Student: A lysine sits on a loop of our target, a fluoroacetyl-CoA-specific thioesterase-like domain-containing protein, and two helices of a 69-residue minibinder reach toward it. What surrounds it?

The target sequence is: MVAIGQTGEASITVTHADTASAVALSSQDSFPAVLATARMIALMEVAAARVLTPMLKEGELSVGVVVNIKHSAATPVGGTAKAVATYLGTEGKLHRFRVEAFDDAGPIGEGDHARAIIATDRLLSGAARRKGP

The starting binder is: QNWTEEEEEEFREFLEEFRENKRKGRERLAAAGDAASPVDRRMFAASMEFQMQLMRDTFPPELIRKYLQ

Tutor: That lysine, K93, borders target strands carrying nonpolar V65, V66, L94 and A116 and charged E91, R96 and D112. The binder's second helix lies across them, while its first forms salt bridges to K93 and E91. All structures and outcomes here are computed by a structural model, so they are plausible but untested by experiment. Each trial is compared with the parent sequence, the best design so far.

Student: The binder's A46, on the second helix, only grazes the target's V66 and L94. What does A46L do?

Tutor: It ranks lower. Leucine settles against V66, but the binder's V39 loses contact with the target's D112, suggesting that the added bulk nudges the helix out of place.

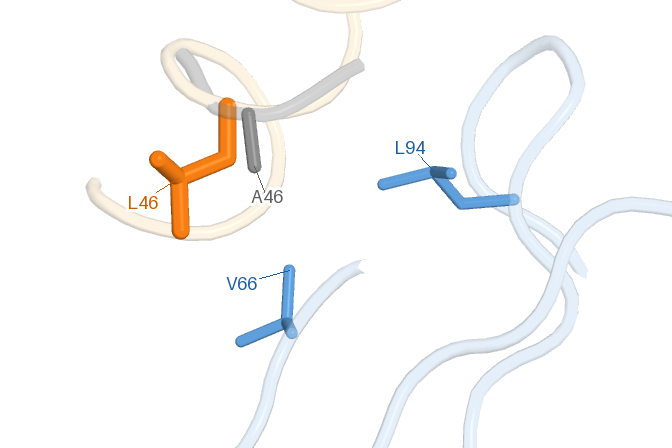
A46L is shown with the old side chain in gray, the new one in orange, and target residues V66 and L94 in blue. Dashes in these pictures mark polar contacts in a single prediction; the text counts only contacts that most of the models share.

Student: One turn along, the binder's F50 rests against the target's V65, K93, L94 and A116. How does F50H fare?

Tutor: It ranks far worse, and the binder can no longer be placed reliably. Histidine is smaller and more polar, so it probably covers this largely nonpolar patch poorly.

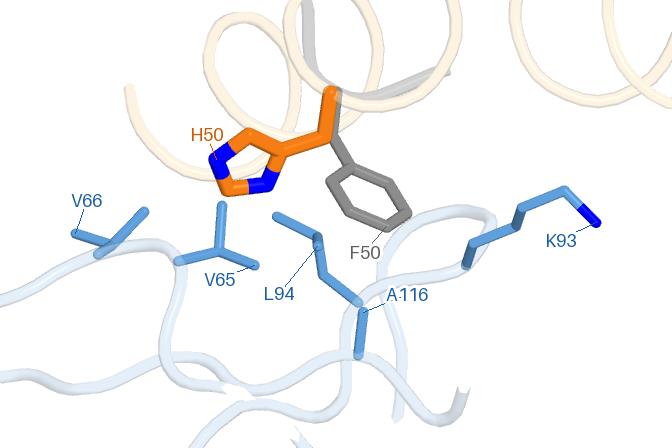
F50H is laid onto the earlier pose, beside target V65, K93, L94 and A116.

Student: On the same helix, M43 nestles among the target's V66, E91, R96, D112 and A114. What about M43R?

Tutor: Predicted binding is far weaker, with no dependable arrangement of the complex. Despite the two acidic neighbors, arginine would probably have to bury its charge near the positive R96.

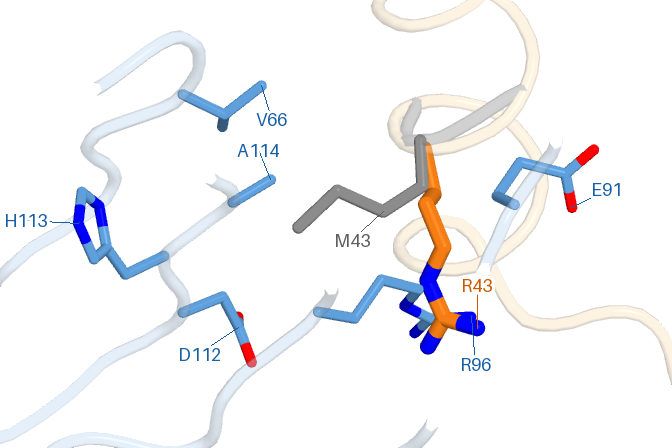
M43R is laid onto the earlier pose, among target V66, E91, R96, D112 and A114.

Student: Next door, the binder's R42 just brushes the target's N68 and D112. What happens with R42M?

Tutor: This ranks higher, and R42M joins the parent sequence. Methionine lies against the target's V66 and N68. Its flexible, uncharged side chain likely extends the nonpolar contact made by the binder's M43.

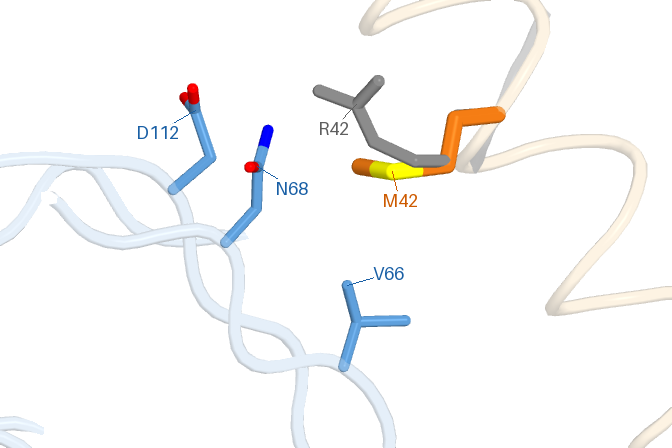
R42M appears beside target V66, N68 and D112.

Student: On the binder's first helix, F14 makes marginal contact with the target's K93. How does F14W compare?

Tutor: It ranks worse. Tryptophan finds no lasting partner on the target, and the binder's L54 loses its contact with K93. The larger ring may disturb nearby packing without contributing any of its own.

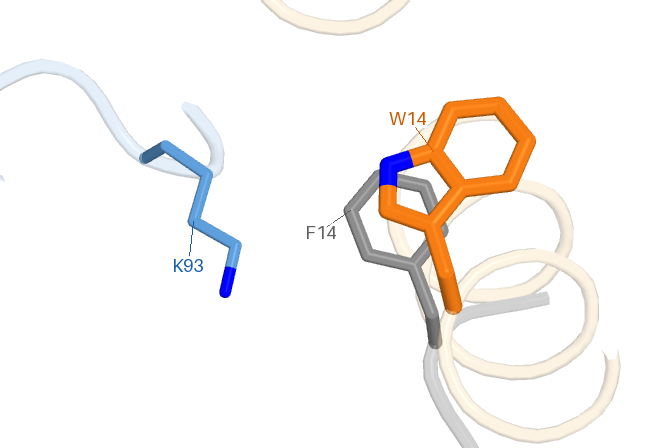
F14W is shown with target K93.

Student: Take F50Q+L54M+T58E, all on the second helix. F50 covers the target's V65, K93, L94 and A116, L54 touches K93, and T58 skims the target's R122. What is the result?

Tutor: The combination ranks far lower. E58 forms a salt bridge with R122 and M54 still touches K93, but Q50 keeps only L94 and A116. Losing the aromatic ring is a plausible cause, as with F50H, though this trial cannot separate the substitutions.

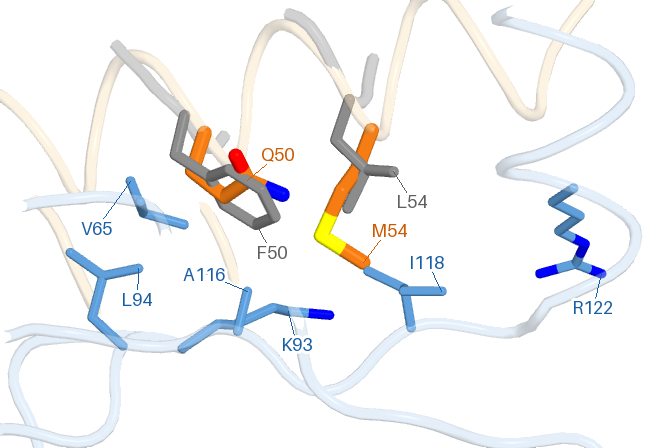
F50Q+L54M appears with target V65, K93, L94, A116, I118 and R122.

Student: The binder's Q1, in a loop at the start of the chain, has no regular contact with the target. Does Q1P matter?

Tutor: The ranking is essentially unchanged, so the parent sequence stays. Proline does not engage the target either. The binder's T58 now rests against the target's R122, with no evident link to the substitution.

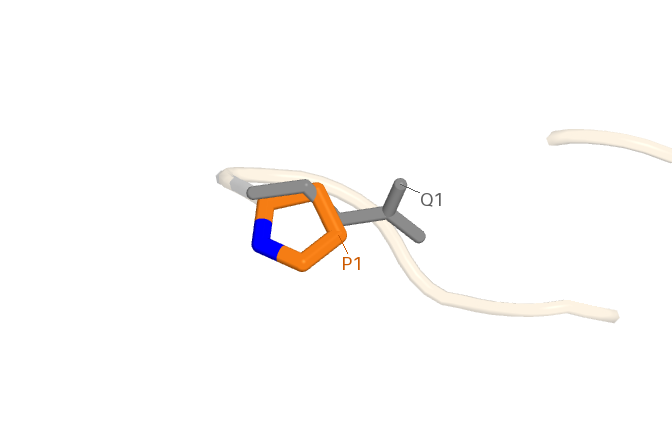
Q1P is shown with no target residue close enough to draw.

Student: What about F14Q+F50V+Q51W? In the binder, F14 grazes the target's K93, Q51 leans on it, and F50 spans it and the nonpolar patch.

Tutor: Predicted binding is weaker. Q14 has no steady partner, V50 reaches only the target's V65 and L94, and W51 touches its G92 and K93. The binder also loses E17's salt bridge to K93, N21's contact with G92 and S47's hydrogen bond to the backbone of target E91. Less bulk at 50 and more at 51 may together spoil the fit around this loop.

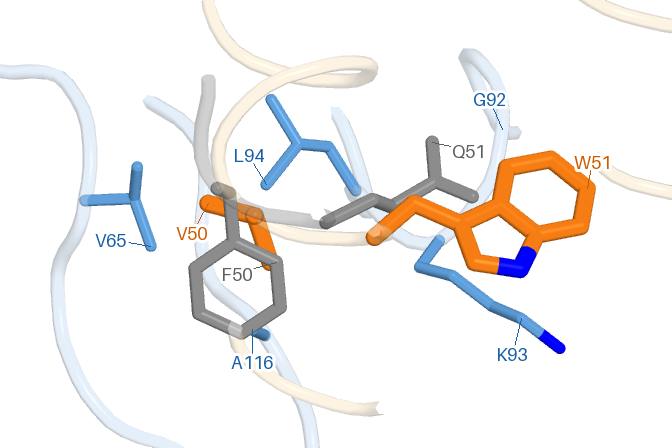
F50V+Q51W is shown against target V65, G92, K93, L94 and A116.

Student: E10, on the binder's first helix, makes no consistent target contact. What does E10R do?

Tutor: It ranks far worse, and the binder adopts a different pose. R10 has no steady target partner either, so direct contacts do not explain this. Reversing the charge might be unfavorable near a site with so many basic residues.

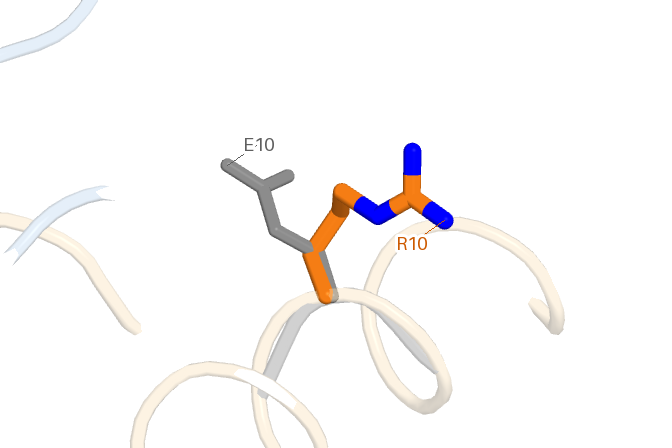
E10R is shown with the old binder laid onto the new pose and no target residue close enough to draw.

Student: Consider F14W+F50A+T58V. The binder's F50 covers the nonpolar patch, while F14 and T58 lightly touch the target's K93 and R122, respectively. How does it rank?

Tutor: Far lower, with no trustworthy placement of the binder. Alanine would leave much of the patch uncovered, which is probably costly. However, F14W is unfavorable alone, and the effect of T58V is unknown.

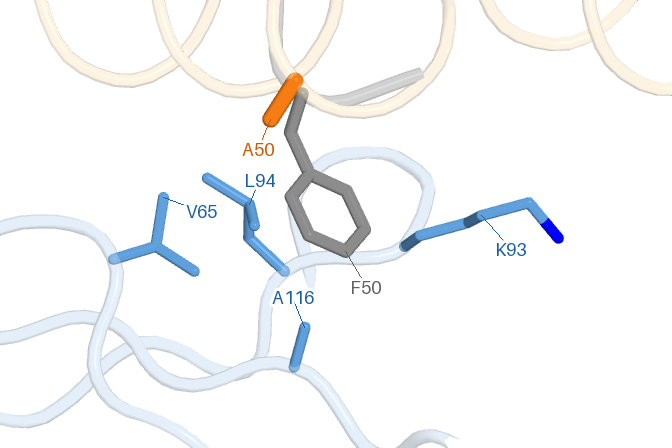
F50A is laid onto the earlier pose, beside target V65, K93, L94 and A116.

Student: Return to the binder's M43, among the target's V66, E91, R96, D112 and A114. What comes of M43F?

Tutor: It ranks below the parent sequence. Phenylalanine keeps those neighbors and adds the target's H113, so the contacts alone do not account for the drop. Perhaps flexible, neutral methionine fits this spot in a way that neither a rigid ring nor a charged arginine can.

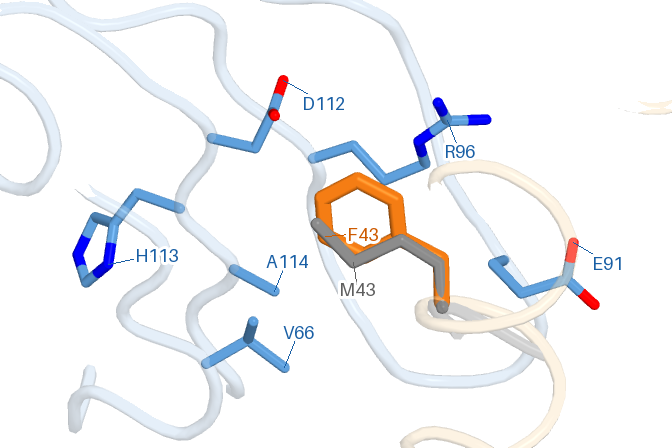
M43F sits among target V66, E91, R96, D112, H113 and A114.

Student: The binder's F14 still only brushes the target's K93. What happens with F14E?

Tutor: Predicted binding is stronger, and F14E is carried forward with R42M. Glutamate forms a salt bridge with the target's R122. The binder's L54 gains contact with target I118, and its D57 with target G126 and R130, while F50 and L54 let go of K93. The new charge pair, which neither aromatic residue could offer, probably draws the binder toward the target's helix.

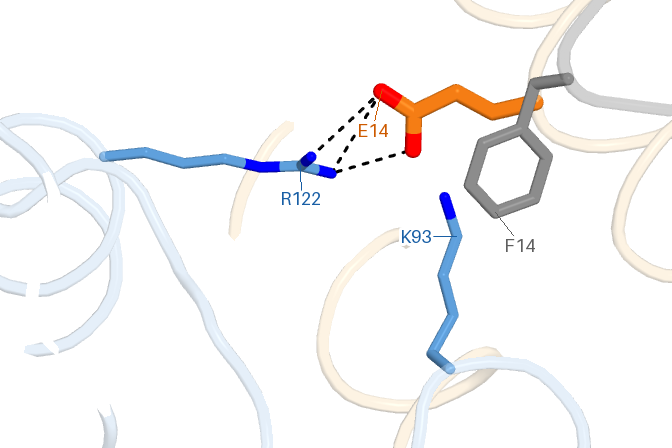
F14E is shown with target K93 and R122.

Student: How about G25A+F44M+Q51K? The binder's G25, on the first helix, scarcely reaches the target's E91, while F44 rests on E91 and Q51 on K93.

Tutor: That trial ranks far worse. M44 still touches E91, but A25 has no steady contact, and the binder's N21 loses the target's G92. K51 puts a positive charge right beside K93. Repulsion there is a likely contributor, although the other substitutions may share the blame.

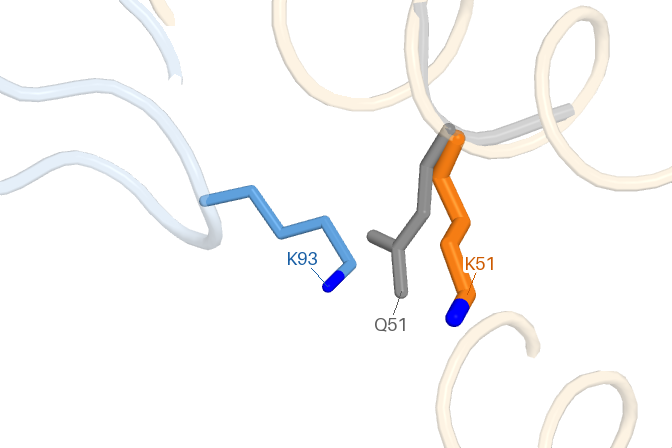
Q51K appears next to target K93.

Student: E17, on the binder's first helix, forms a salt bridge with the target's K93. What is the effect of E17T?

Tutor: The design ranks lower. Threonine makes no lasting target contact, and the binder's D57 loses its packing and salt bridge with the target's R130. A short, neutral side chain cannot replace the charge pair, which may help steady this parent sequence's pose.

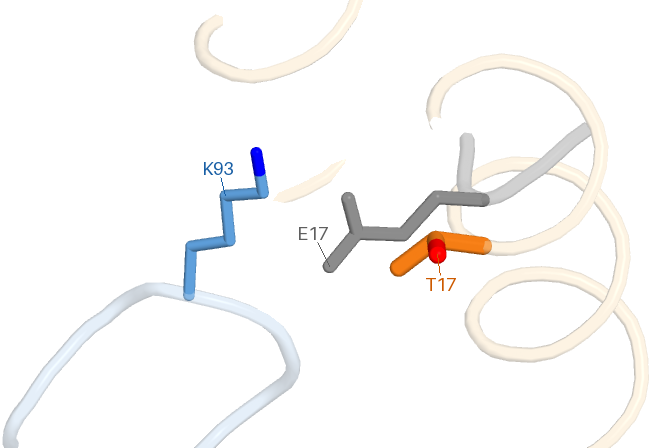
E17T is shown with target K93.

Student: A turn further on, the binder's N21 lies against the target's G92. And N21D?

Tutor: It ranks about level, so the parent sequence is retained. Aspartate keeps the G92 contact and adds a salt bridge to the target's K93. That may be worth little when the binder's E17 already pairs with this lysine.

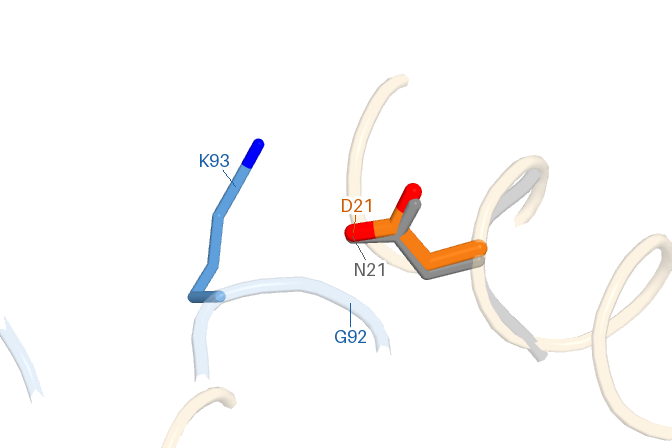
N21D appears beside target G92 and K93.

Student: What of N21D+F50W+Q51E? The binder's N21 touches target G92, its F50 now covers V65, L94 and A116, and its Q51 leans on K93.

Tutor: This ranks better, and all three substitutions enter the parent sequence. W50 lies on the target's V65, A116 and I118. E51 stays against K93 and hydrogen bonds to its backbone, while D21 only grazes G92. Since N21D alone changes little, the gain plausibly comes from the broader ring, the acidic side chain beside K93, or both, but neither is tested separately.

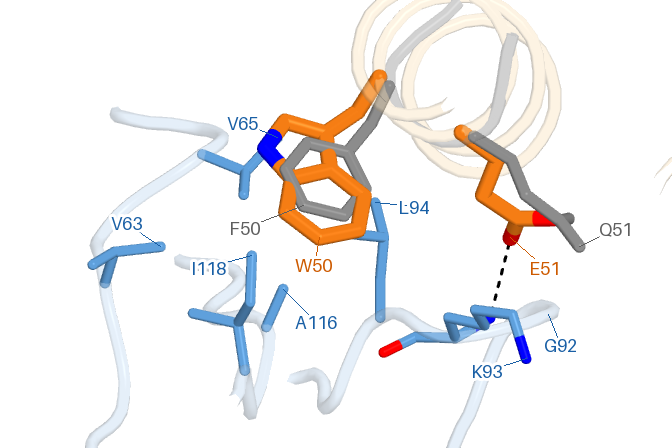
F50W+Q51E is shown with target V65, G92, K93, L94, A116 and I118.

Student: Now take D21R+S47N+P60Y. The binder's S47 sits against the target's E91 and L94, while D21 skims target G92 and P60, in a loop, skims target R129. What follows?

Tutor: Predicted binding is far weaker, and the pose is too uncertain to read contacts from. Asparagine might crowd the space serine occupies, arginine might repel the target's K93, or losing proline might reshape the binder's loop. The trial does not distinguish these explanations.

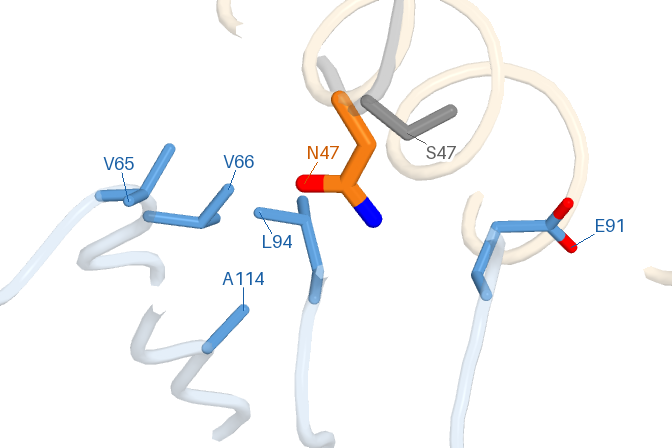
S47N is laid onto the earlier pose, near target V65, V66, E91, L94 and A114.

Student: And E17P+M43R+A46V? In this parent sequence, E17 has no steady target contact, M43 sits among the target's V66, E91, R96, D112 and A114, and A46 brushes V66 and L94.

Tutor: It ranks far lower. R43 keeps only E91 and R96, with its charge close to the latter's. V46 meets V66, and P17 has no regular partner. Elsewhere, the binder's D21, S47 and W50 gain contacts with target G92, E91 and V63, respectively. However, its D40 loses the salt bridge to R96, and its M42 and D57 lose packing against target N68 and R130. Repulsion at 43 would fit the result for M43R alone, though proline may also distort the first helix.

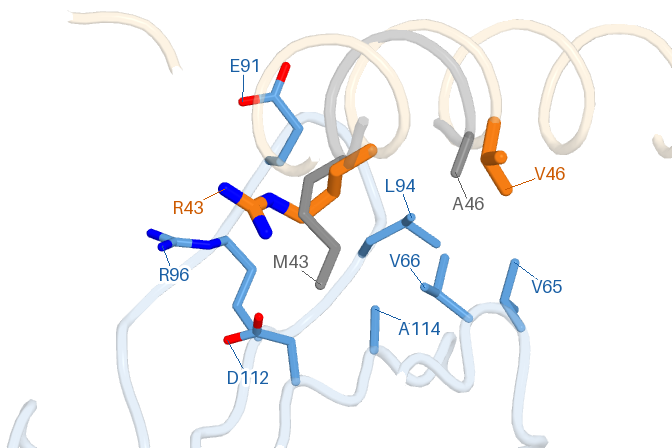
M43R+A46V appears with target V66, E91, L94, R96, D112 and A114.

Student: Which design is best overall?

Tutor: The one carrying F14E+N21D+R42M+F50W+Q51E. It ranks far better than the starting binder, and its interface is predicted with confidence.

Its sequence is: QNWTEEEEEEFREELEEFREDKRKGRERLAAAGDAASPVDRMMFAASMEWEMQLMRDTFPPELIRKYLQ

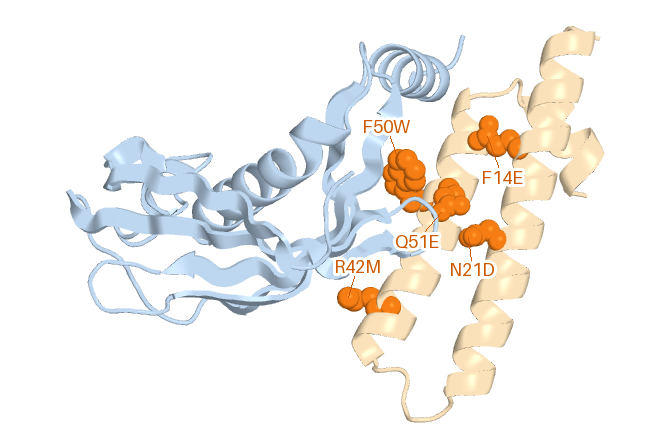
The whole final complex is shown with the target in pale blue, the binder in pale orange, and side chains that differ from the start as orange spheres.

Student: So what does this target want from a binder?

Tutor: The predictions favor a helix that lays nonpolar side chains across the target's strands. That means methionine at binder position 42 against V66 and N68, methionine at 43 between V66 and the charged residues, and a large aromatic at 50 over V65 and A116. The binder's small A46 and S47 are retained between them, and its L54 extends the contact along target I118 and R122.

Around that center, they favor complementary charges. The binder's E14 pairs with target R122, D40 with R96, D57 with R130 and R28 with E91, while an acidic side chain lies near the target's K93. They disfavor small or polar residues at binder position 50, arginine or phenylalanine at 43, extra bulk at 14 or 46, arginine at 10, and probably any positive charge beside the target's K93.